# Swaps in a nanobody against a mycobacterial TPR repeat-containing protein

The target is a TPR repeat-containing protein from Mycobacterium, or possibly one domain of it: MARGSEAVELSGDAADELRIVAAGARADLGQLEQALTVLSTPQLDPGRTGSTAARLFYAYAEILLALGRGDEALQWFLRSAAADIDGVTDAEDRVDELGAREQK

Starting nanobody, numbered sequentially along the chain: EVQLVESGGGLVQAGDSLRLSCTASGRTPRSYYMAWFRQAPGKEREFVSVINTKNGDTDYADSVRGRFSISADSAKNTVYLQMNSLKPEDTAVYYCAVRRLGYYDPRDYSEEYLHWGQGTQVTVSS

Here is the predicted structure of the unmutated complex.
């Protein structure tokens, strides 16, 4: 979190890309709730589109899945696929994988 | 699982061209990043080029930009690296590697590549 007006501001997509890396690192340490919190900012807005939004939603979905919250994860993978107008994720494949698992 | 086979390496003269191929077989993802890395003797493995097989986007290390070109033939599950204007400094073992598109940027994260080929030697003599 940036402090005050004197901080070097990272905004928009650049800030989100850093949040994604930070959340992934926390998840690798088994700190799944903390990883989810890192991504839970106003930038986690399902109306966004573009490569960074798609990655952000994907990362959020991954952490939810690791927490056992599969129905929520599926929703965020769907949001990732919808945001992914430039084709930078395989969110559609993740939706198919989870859909097959849930139906069984 | 997925297997990667590189081909096309060899001994060439400075200024020559060479085309490497990497063919994926087995349980390949529908779309993936395919990257070329290289390792010269006594040096760290370094990124060369990457293609997103879903959208066709490419990127290159600065040392090869303008000389090397990466392309894909999805029907053959094959990615090519066209290497033009080769220099002795390009001498290395070239490895192809594959990763899921996931959520990480594909450059500089070699540990995220889960499947690697065995490598093909490229030697450029003066």
């Amino acid at each position: 979190m940036a402090r005050g007006s004197e901080a070097v501001e990272l905004s928009g997509d650049a800030a989100d890309e850093l949040r994604i890396v930070a959340a992934g690192a926390r998840a690798d340490l088994g700190q799944l709730e903390q990883a989810l919190t890192v991504l839970s900012t106003p930038q986690l807005d399902p109306g966004r589109t573009g490569s960074t939004a798609a990655r952000l939603f994907y990362a959020y979905a991954e952490i939810l899945l690791a927490l056992g919250r599969g129905d929520e994860a599926l929703q965020w993978f769907l949001r990732s696929a919808a945001a992914d107008i430039d084709g930078v994720t395989d969110a559609e494949d993740r939706v198919d994988e989870l859909g097959a698992r849930e139906q069984k | 699982e997925v297997q990667l086979v590189e081909s096309g390496g060899g001994l060439v003269q400075a200024g020559d061209s060479l085309r490497l191929s990497c063919t994926a077989s087995g349980r390949t993802p529908r779309s993936y990043y395919m990257a070329w890395f290289r390792q010269a003797p006594g040096k760290e493995r370094e990124f060369v080029s990457v293609i997103n097989t879903k959208n066709g986007d490419t990127d290159y290390a600065d040392s090869v930009r303008g000389r090397f070109s990466i392309s894909a033939d999805s029907a053959k599950n094959t990615v090519y690296l066209q290497m033009n204007s080769l220099k002795p400094e390009d001498t290395a073992v070239y490895y192809c590697a594959v990763r899921r598109l996931g959520y990480y940027d594909p450059r500089d994260y070699s540990e995220e590549y889960l499947h690697w080929g065995q490598g093909t030697q490229v030697t450029v003599s003066s």

All structures and binding effects described here are computed predictions, not laboratory measurements.

## Step 1: E112S

Problem: Glu112, in the binder's CDR3 loop, has no lasting contact with the target. What does serine do here?

Solution: The swap is predicted to be neutral, so the starting nanobody remains the current lead. Ser112 also finds no partner, which probably explains the indifference.

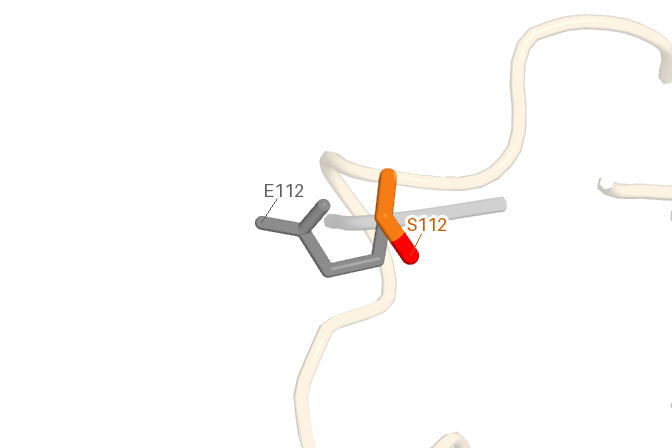
E112S, with the old side chain gray and the new one orange; target residues, blue in close-ups, are too distant to appear. Dashes in these pictures mark polar contacts in a single prediction; the text counts only contacts that most of the models share.

## Step 2: R100S

Problem: Arg100 in CDR3 forms salt bridges with target Asp90 and Glu97, but sits near the target's like-charged Arg94. How does serine compare?

Solution: Predicted affinity falls. Ser100 only grazes Asp90, suggesting that the salt bridges outweigh any repulsion.

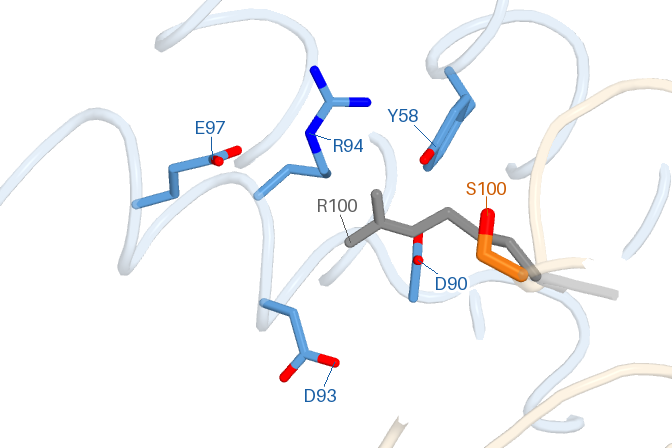
R100S beside target Asp90, Arg94 and Glu97.

## Step 3: L101W

Problem: Leu101 in CDR3 rests against Val88, Thr89 and Asp90 in a target loop. What happens with tryptophan?

Solution: The predicted effect is strongly negative. No reliable bound arrangement emerges, perhaps because the indole ring is too large for leucine's place.

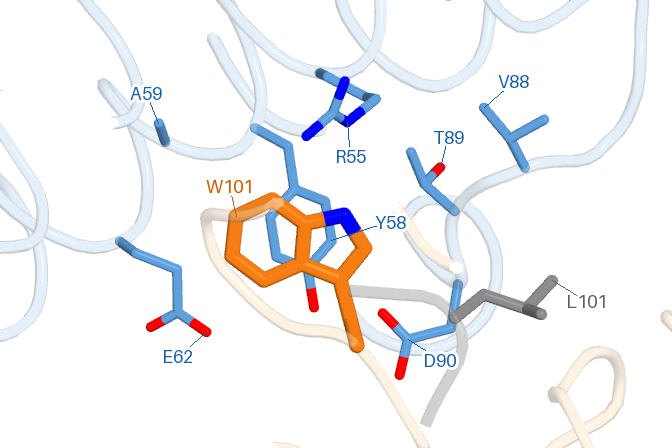
L101W with target Tyr58, Val88, Thr89 and Asp90.

## Step 4: G102Q

Problem: Gly102 in CDR3 hydrogen-bonds through its backbone to target Asp90. What follows from a swap to glutamine?

Solution: The swap is predicted to be deleterious. Gln102 leans on target Tyr58 and hydrogen-bonds to target Glu62, but these contacts apparently cannot replace the lost backbone bond.

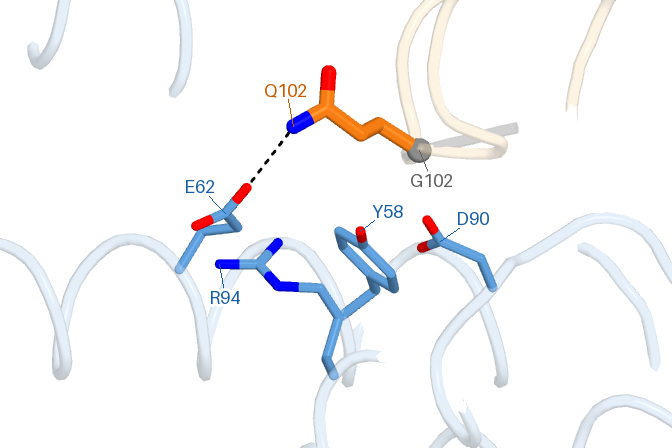
G102Q among target Tyr58, Glu62, Asp90 and Arg94.

## Step 5: D105A

Problem: Asp105 in CDR3 only brushes target Arg55. How does alanine fare?

Solution: Predicted affinity rises, and D105A joins the current lead. Ala105 touches Arg55 just as lightly, so its contacts do not explain the gain. Shedding a negative charge may help against this acidic target.

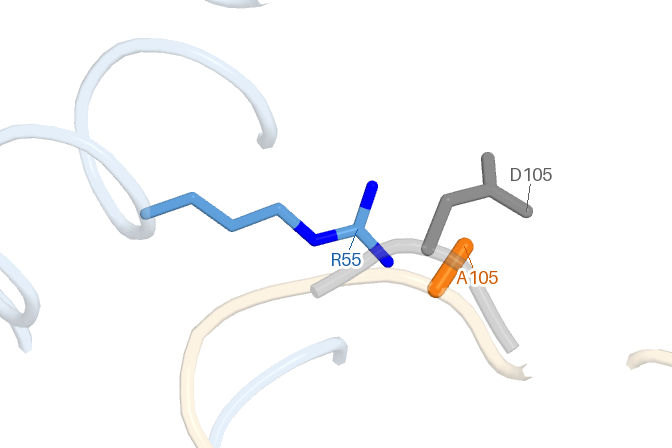
D105A near target Arg55.

## Step 6: G102S

Problem: Binder Gly102 retains its backbone bond to target Asp90 in the current lead. What does serine do?

Solution: Predicted affinity falls sharply. Ser102 loses that bond and merely skims target Val88, although binder Tyr104 gains contact with target Ile20. Even a small side chain may disturb a backbone shape that glycine allows.

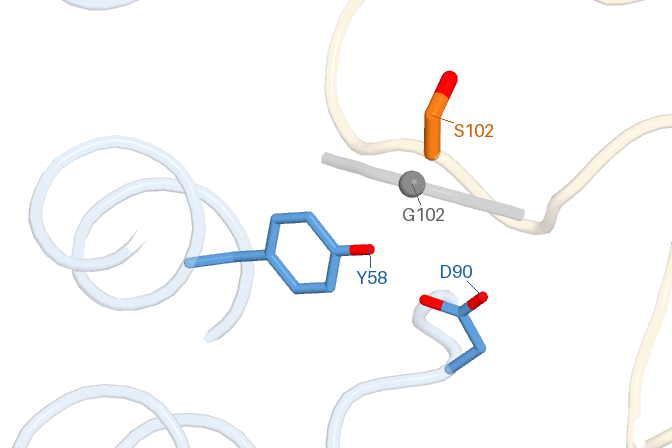
G102S beside target Tyr58 and Asp90.

## Step 7: Y103Q

Problem: Tyr103 in CDR3 lies against Ile20, Arg55, Tyr58, Ala59 and Glu62 on the target's helices. What if it becomes glutamine?

Solution: The predicted effect is negative. Gln103 keeps only a faint contact with Tyr58, and binder Gly102 loses its bond to target Asp90. The broad ring probably both covers the helical surface and steadies the neighboring backbone.

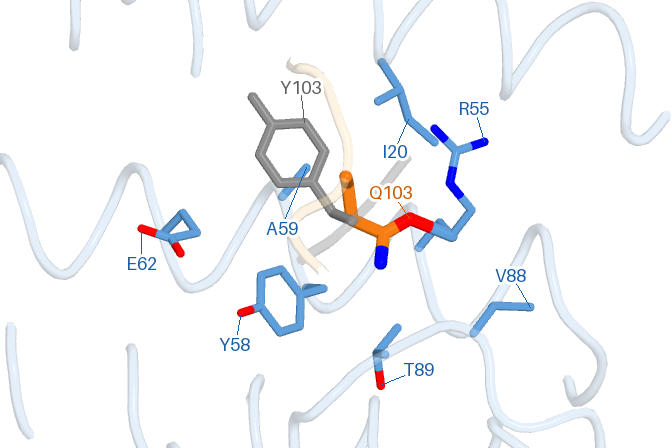
Y103Q facing target Ile20, Arg55, Tyr58, Ala59 and Glu62.

## Step 8: K54N

Problem: In the current lead, Lys54 of CDR2 forms salt bridges with target Asp84 and Glu92. It also rests on target Gly87 and hydrogen-bonds to the backbone of target Thr89. How does asparagine compare?

Solution: Predicted affinity drops. Asn54 bonds only to the Gly87 backbone, while binder Asn55 loses its own bond there. A short, neutral amide is probably a poor match for the acidic pair.

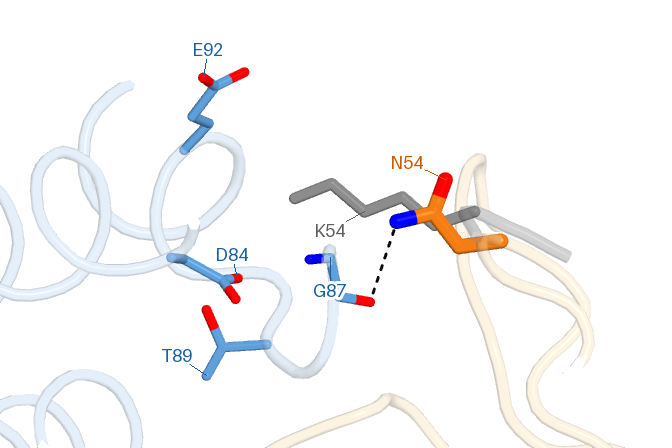
K54N with target Asp84, Gly87, Thr89 and Glu92.

## Step 9: G102L

Problem: Leucine replaces binder Gly102, the backbone partner of target Asp90. What is the effect of a hydrophobic side chain?

Solution: It is predicted to be highly deleterious. The modelled complex is too uncertain to show contacts, but the result fits a need for glycine's compactness or flexibility.

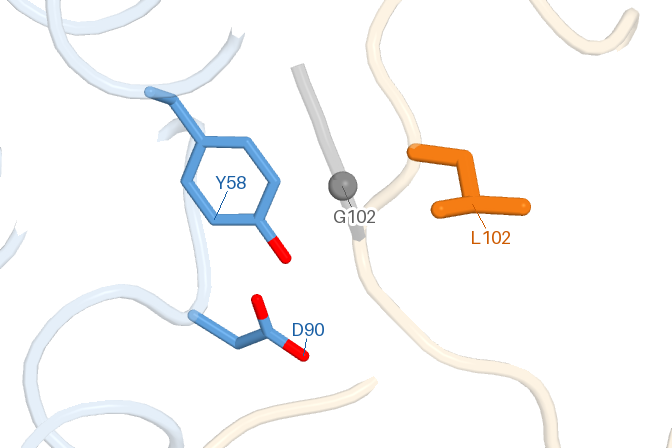
G102L near target Tyr58 and Asp90.

## Step 10: Y33S

Problem: Tyr33 in CDR1 makes glancing contact with target Arg55 and Val88. What happens when it shrinks to serine?

Solution: Predicted affinity falls. Ser33 has no stable target contact, though binder Ser31 now meets target Asp90. Such light lost contacts hardly explain the result; the ring may help support the binding loops.

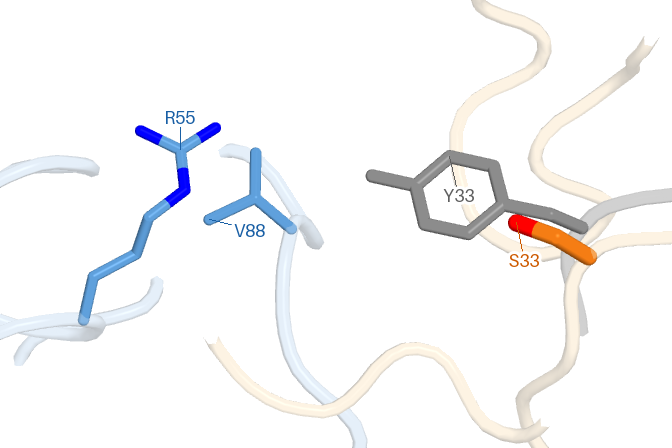
Y33S beside target Arg55 and Val88.

## Step 11: N52I

Problem: Asn52 in CDR2 hydrogen-bonds to the backbone of target Gly87. How does isoleucine fare?

Solution: The predicted effect is large and negative, and the binder cannot be placed with confidence. Isoleucine's branched side chain cannot hydrogen-bond, which likely suits the exposed target backbone poorly.

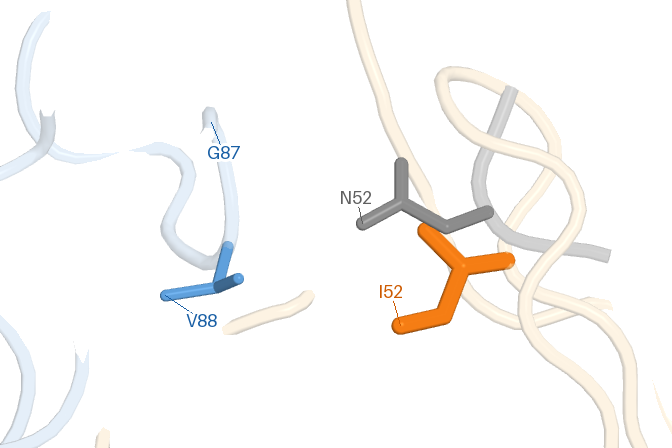
N52I next to target Gly87 and Val88.

## Step 12: K54R

Problem: Binder Lys54 pairs with target Asp84 and Glu92 and contacts target Gly87 and Thr89. What does arginine, also positively charged, do?

Solution: The swap is predicted to be deleterious. Arg54 keeps all the same interactions, so contacts do not account for the loss. Its bulkier tip may fit less comfortably.

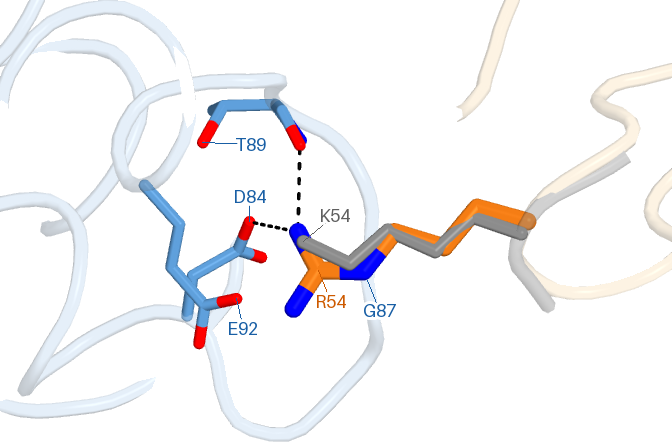
K54R among target Asp84, Gly87, Thr89 and Glu92.

## Step 13: K54Y

Problem: What if binder Lys54, the partner of target Asp84 and Glu92, becomes tyrosine?

Solution: Predicted affinity falls steeply. Tyr54 lies against target Asp86 and Gly87, without the salt bridges or the bond to target Thr89, and binder Asn55 lets go of Gly87. The uncharged ring seems to sacrifice lysine's interactions and unsettle its neighbor too.

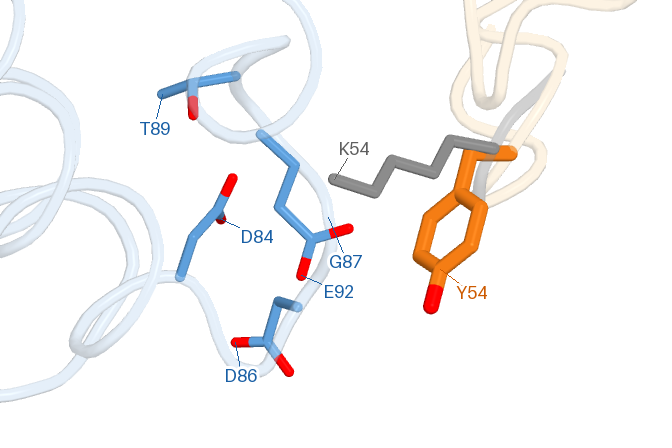
K54Y with target Asp84, Asp86, Gly87, Thr89 and Glu92.

## Step 14: R30K

Problem: Arg30 in CDR1 forms salt bridges with target Asp93 and Asp96 in the current lead. How does lysine compare?

Solution: Predicted affinity is about unchanged, and the current lead keeps arginine. Lys30 scarcely reaches Asp93. Binder Tyr33 gains a hydrogen bond to target Arg55, while binder Tyr103 loses contact with target Glu62. Either these changes balance, or the salt bridges may contribute little.

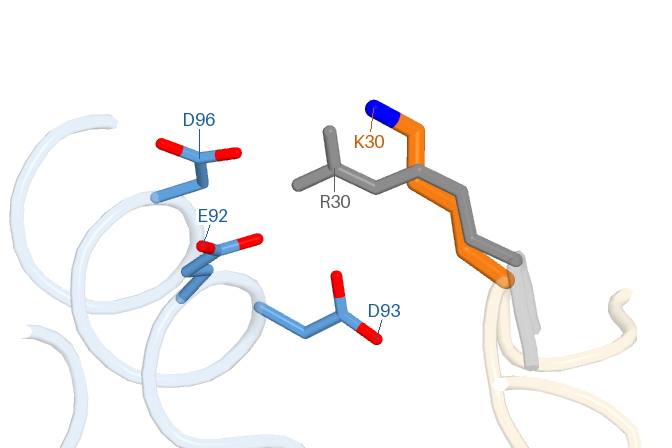
R30K near target Glu92, Asp93 and Asp96.

## Step 15: D108G

Problem: Asp108 in CDR3 has no persistent partner on the target. What does glycine do here?

Solution: The swap is predicted to be beneficial, and D108G joins D105A in the current lead. Gly108 makes no steady contact either, leaving the cause uncertain. Less negative charge or a more relaxed loop could contribute.

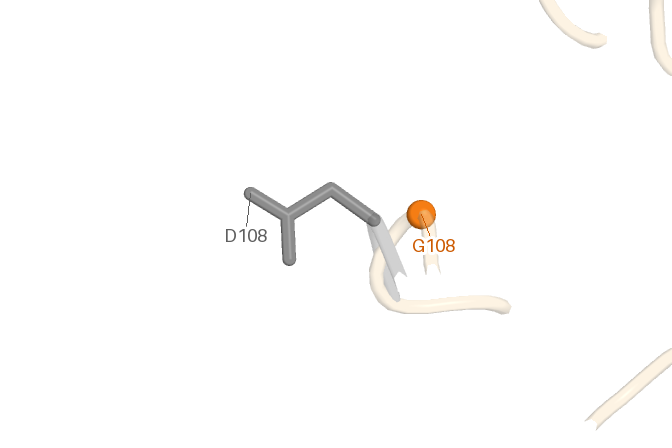
D108G, with no target residue close enough to draw.

## Step 16: G102T

Problem: Binder Gly102 still bonds through its backbone to target Asp90. What happens with threonine?

Solution: The predicted effect is strongly negative. Thr102 sits against target Tyr58 and loses the bond, while binder Leu101 gains a backbone-to-backbone bond with Asp90. The loop probably shifts to accommodate a side chain.

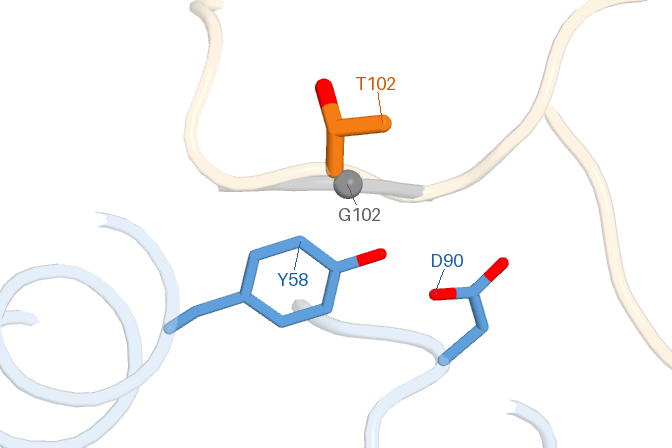
G102T with target Tyr58 and Asp90.

## Step 17: N52R

Problem: Arginine replaces binder Asn52, which hydrogen-bonds to the backbone of target Gly87. How does the design respond?

Solution: Predicted affinity falls a long way. Arg52 keeps that bond, and binder Gly102 and Tyr103 make new backbone bonds to target Asp90 and Arg55, respectively. However, binder Lys54 loses its hold on target Asp84, Gly87 and Thr89. Taken with N52I, this suggests that position 52 needs compactness as well as hydrogen bonding.

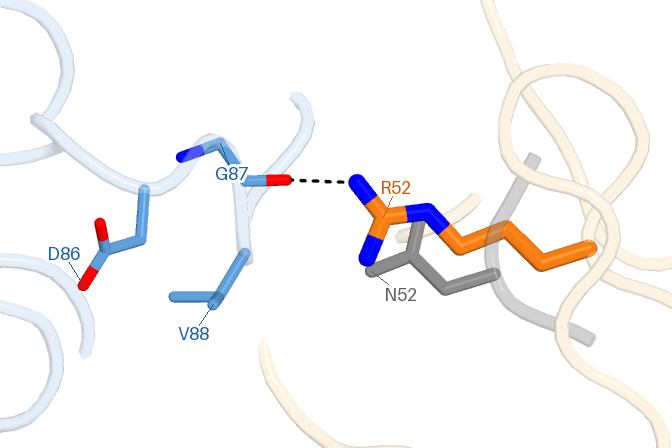
N52R beside target Asp86, Gly87 and Val88.

## Step 18: L101F

Problem: Binder Leu101 nestles against target Val88, Thr89 and Asp90. How does phenylalanine fare?

Solution: This swap is predicted to be severely deleterious, and it yields no dependable model of the complex. As with tryptophan, a rigid ring probably fits poorly where leucine sits.

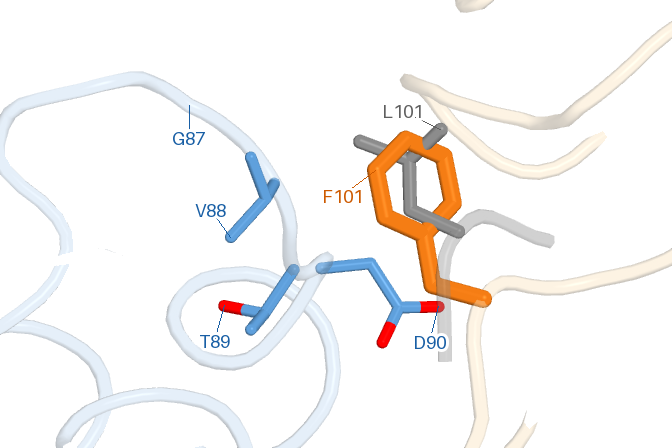
L101F against target Gly87, Val88, Thr89 and Asp90.

## Step 19: Y33R

Problem: Binder Tyr33 lightly touches target Arg55 and Val88. What does arginine do in its place?

Solution: The predicted effect is negative. Arg33 finds no steady partner. Binder Tyr103 gains a backbone bond to Arg55, but binder Lys54 loses its salt bridge with target Glu92. As with serine, the missing ring may leave nearby loops less well supported.

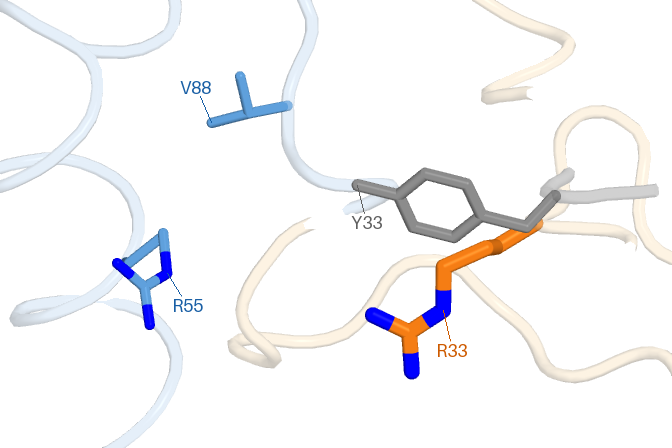
Y33R near target Arg55 and Val88.

## The design with D105A and D108G

The best design carries D105A and D108G, and its predicted affinity is far above that of the starting nanobody.

Its sequence: EVQLVESGGGLVQAGDSLRLSCTASGRTPRSYYMAWFRQAPGKEREFVSVINTKNGDTDYADSVRGRFSISADSAKNTVYLQMNSLKPEDTAVYYCAVRRLGYYAPRGYSEEYLHWGQGTQVTVSS

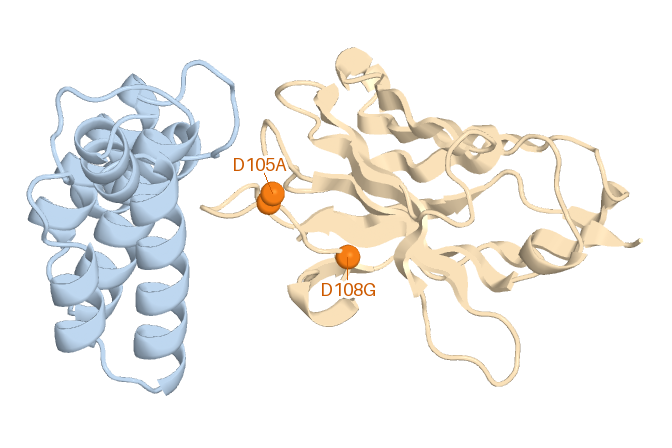
The whole complex, with the target pale blue, the binder pale orange, and D105A and D108G marked by orange spheres.

## What this target wants from a binder

The predictions favor a binder that grips the target loop from Asp84 to Asp90 with both CDR2 and CDR3. In CDR2, they favor compact, polar Asn52 against the target backbone and Lys54 reaching target Asp84 and Glu92, where even arginine falls short. Binder Asn55 also bonds to this loop, though no swap tests it.

In CDR3, they favor positively charged Arg100 for target Asp90 and Glu97, aliphatic Leu101 against the loop, Gly102 with its backbone bond to Asp90, and aromatic Tyr103 across the target helices. In CDR1, Tyr33 is preferred despite its light contact, while position 30 accepts arginine or lysine.

The swaps predicted to cost most are aromatic rings at binder positions 54 and 101, isoleucine or arginine at 52, and serine, threonine or leucine at 102, where glutamine is also disfavored. The predicted gains come from replacing the binder's aspartates at 105 and 108, which have little or no target contact. Removing negative charge is not a general rule, however, since E112S is predicted to be neutral.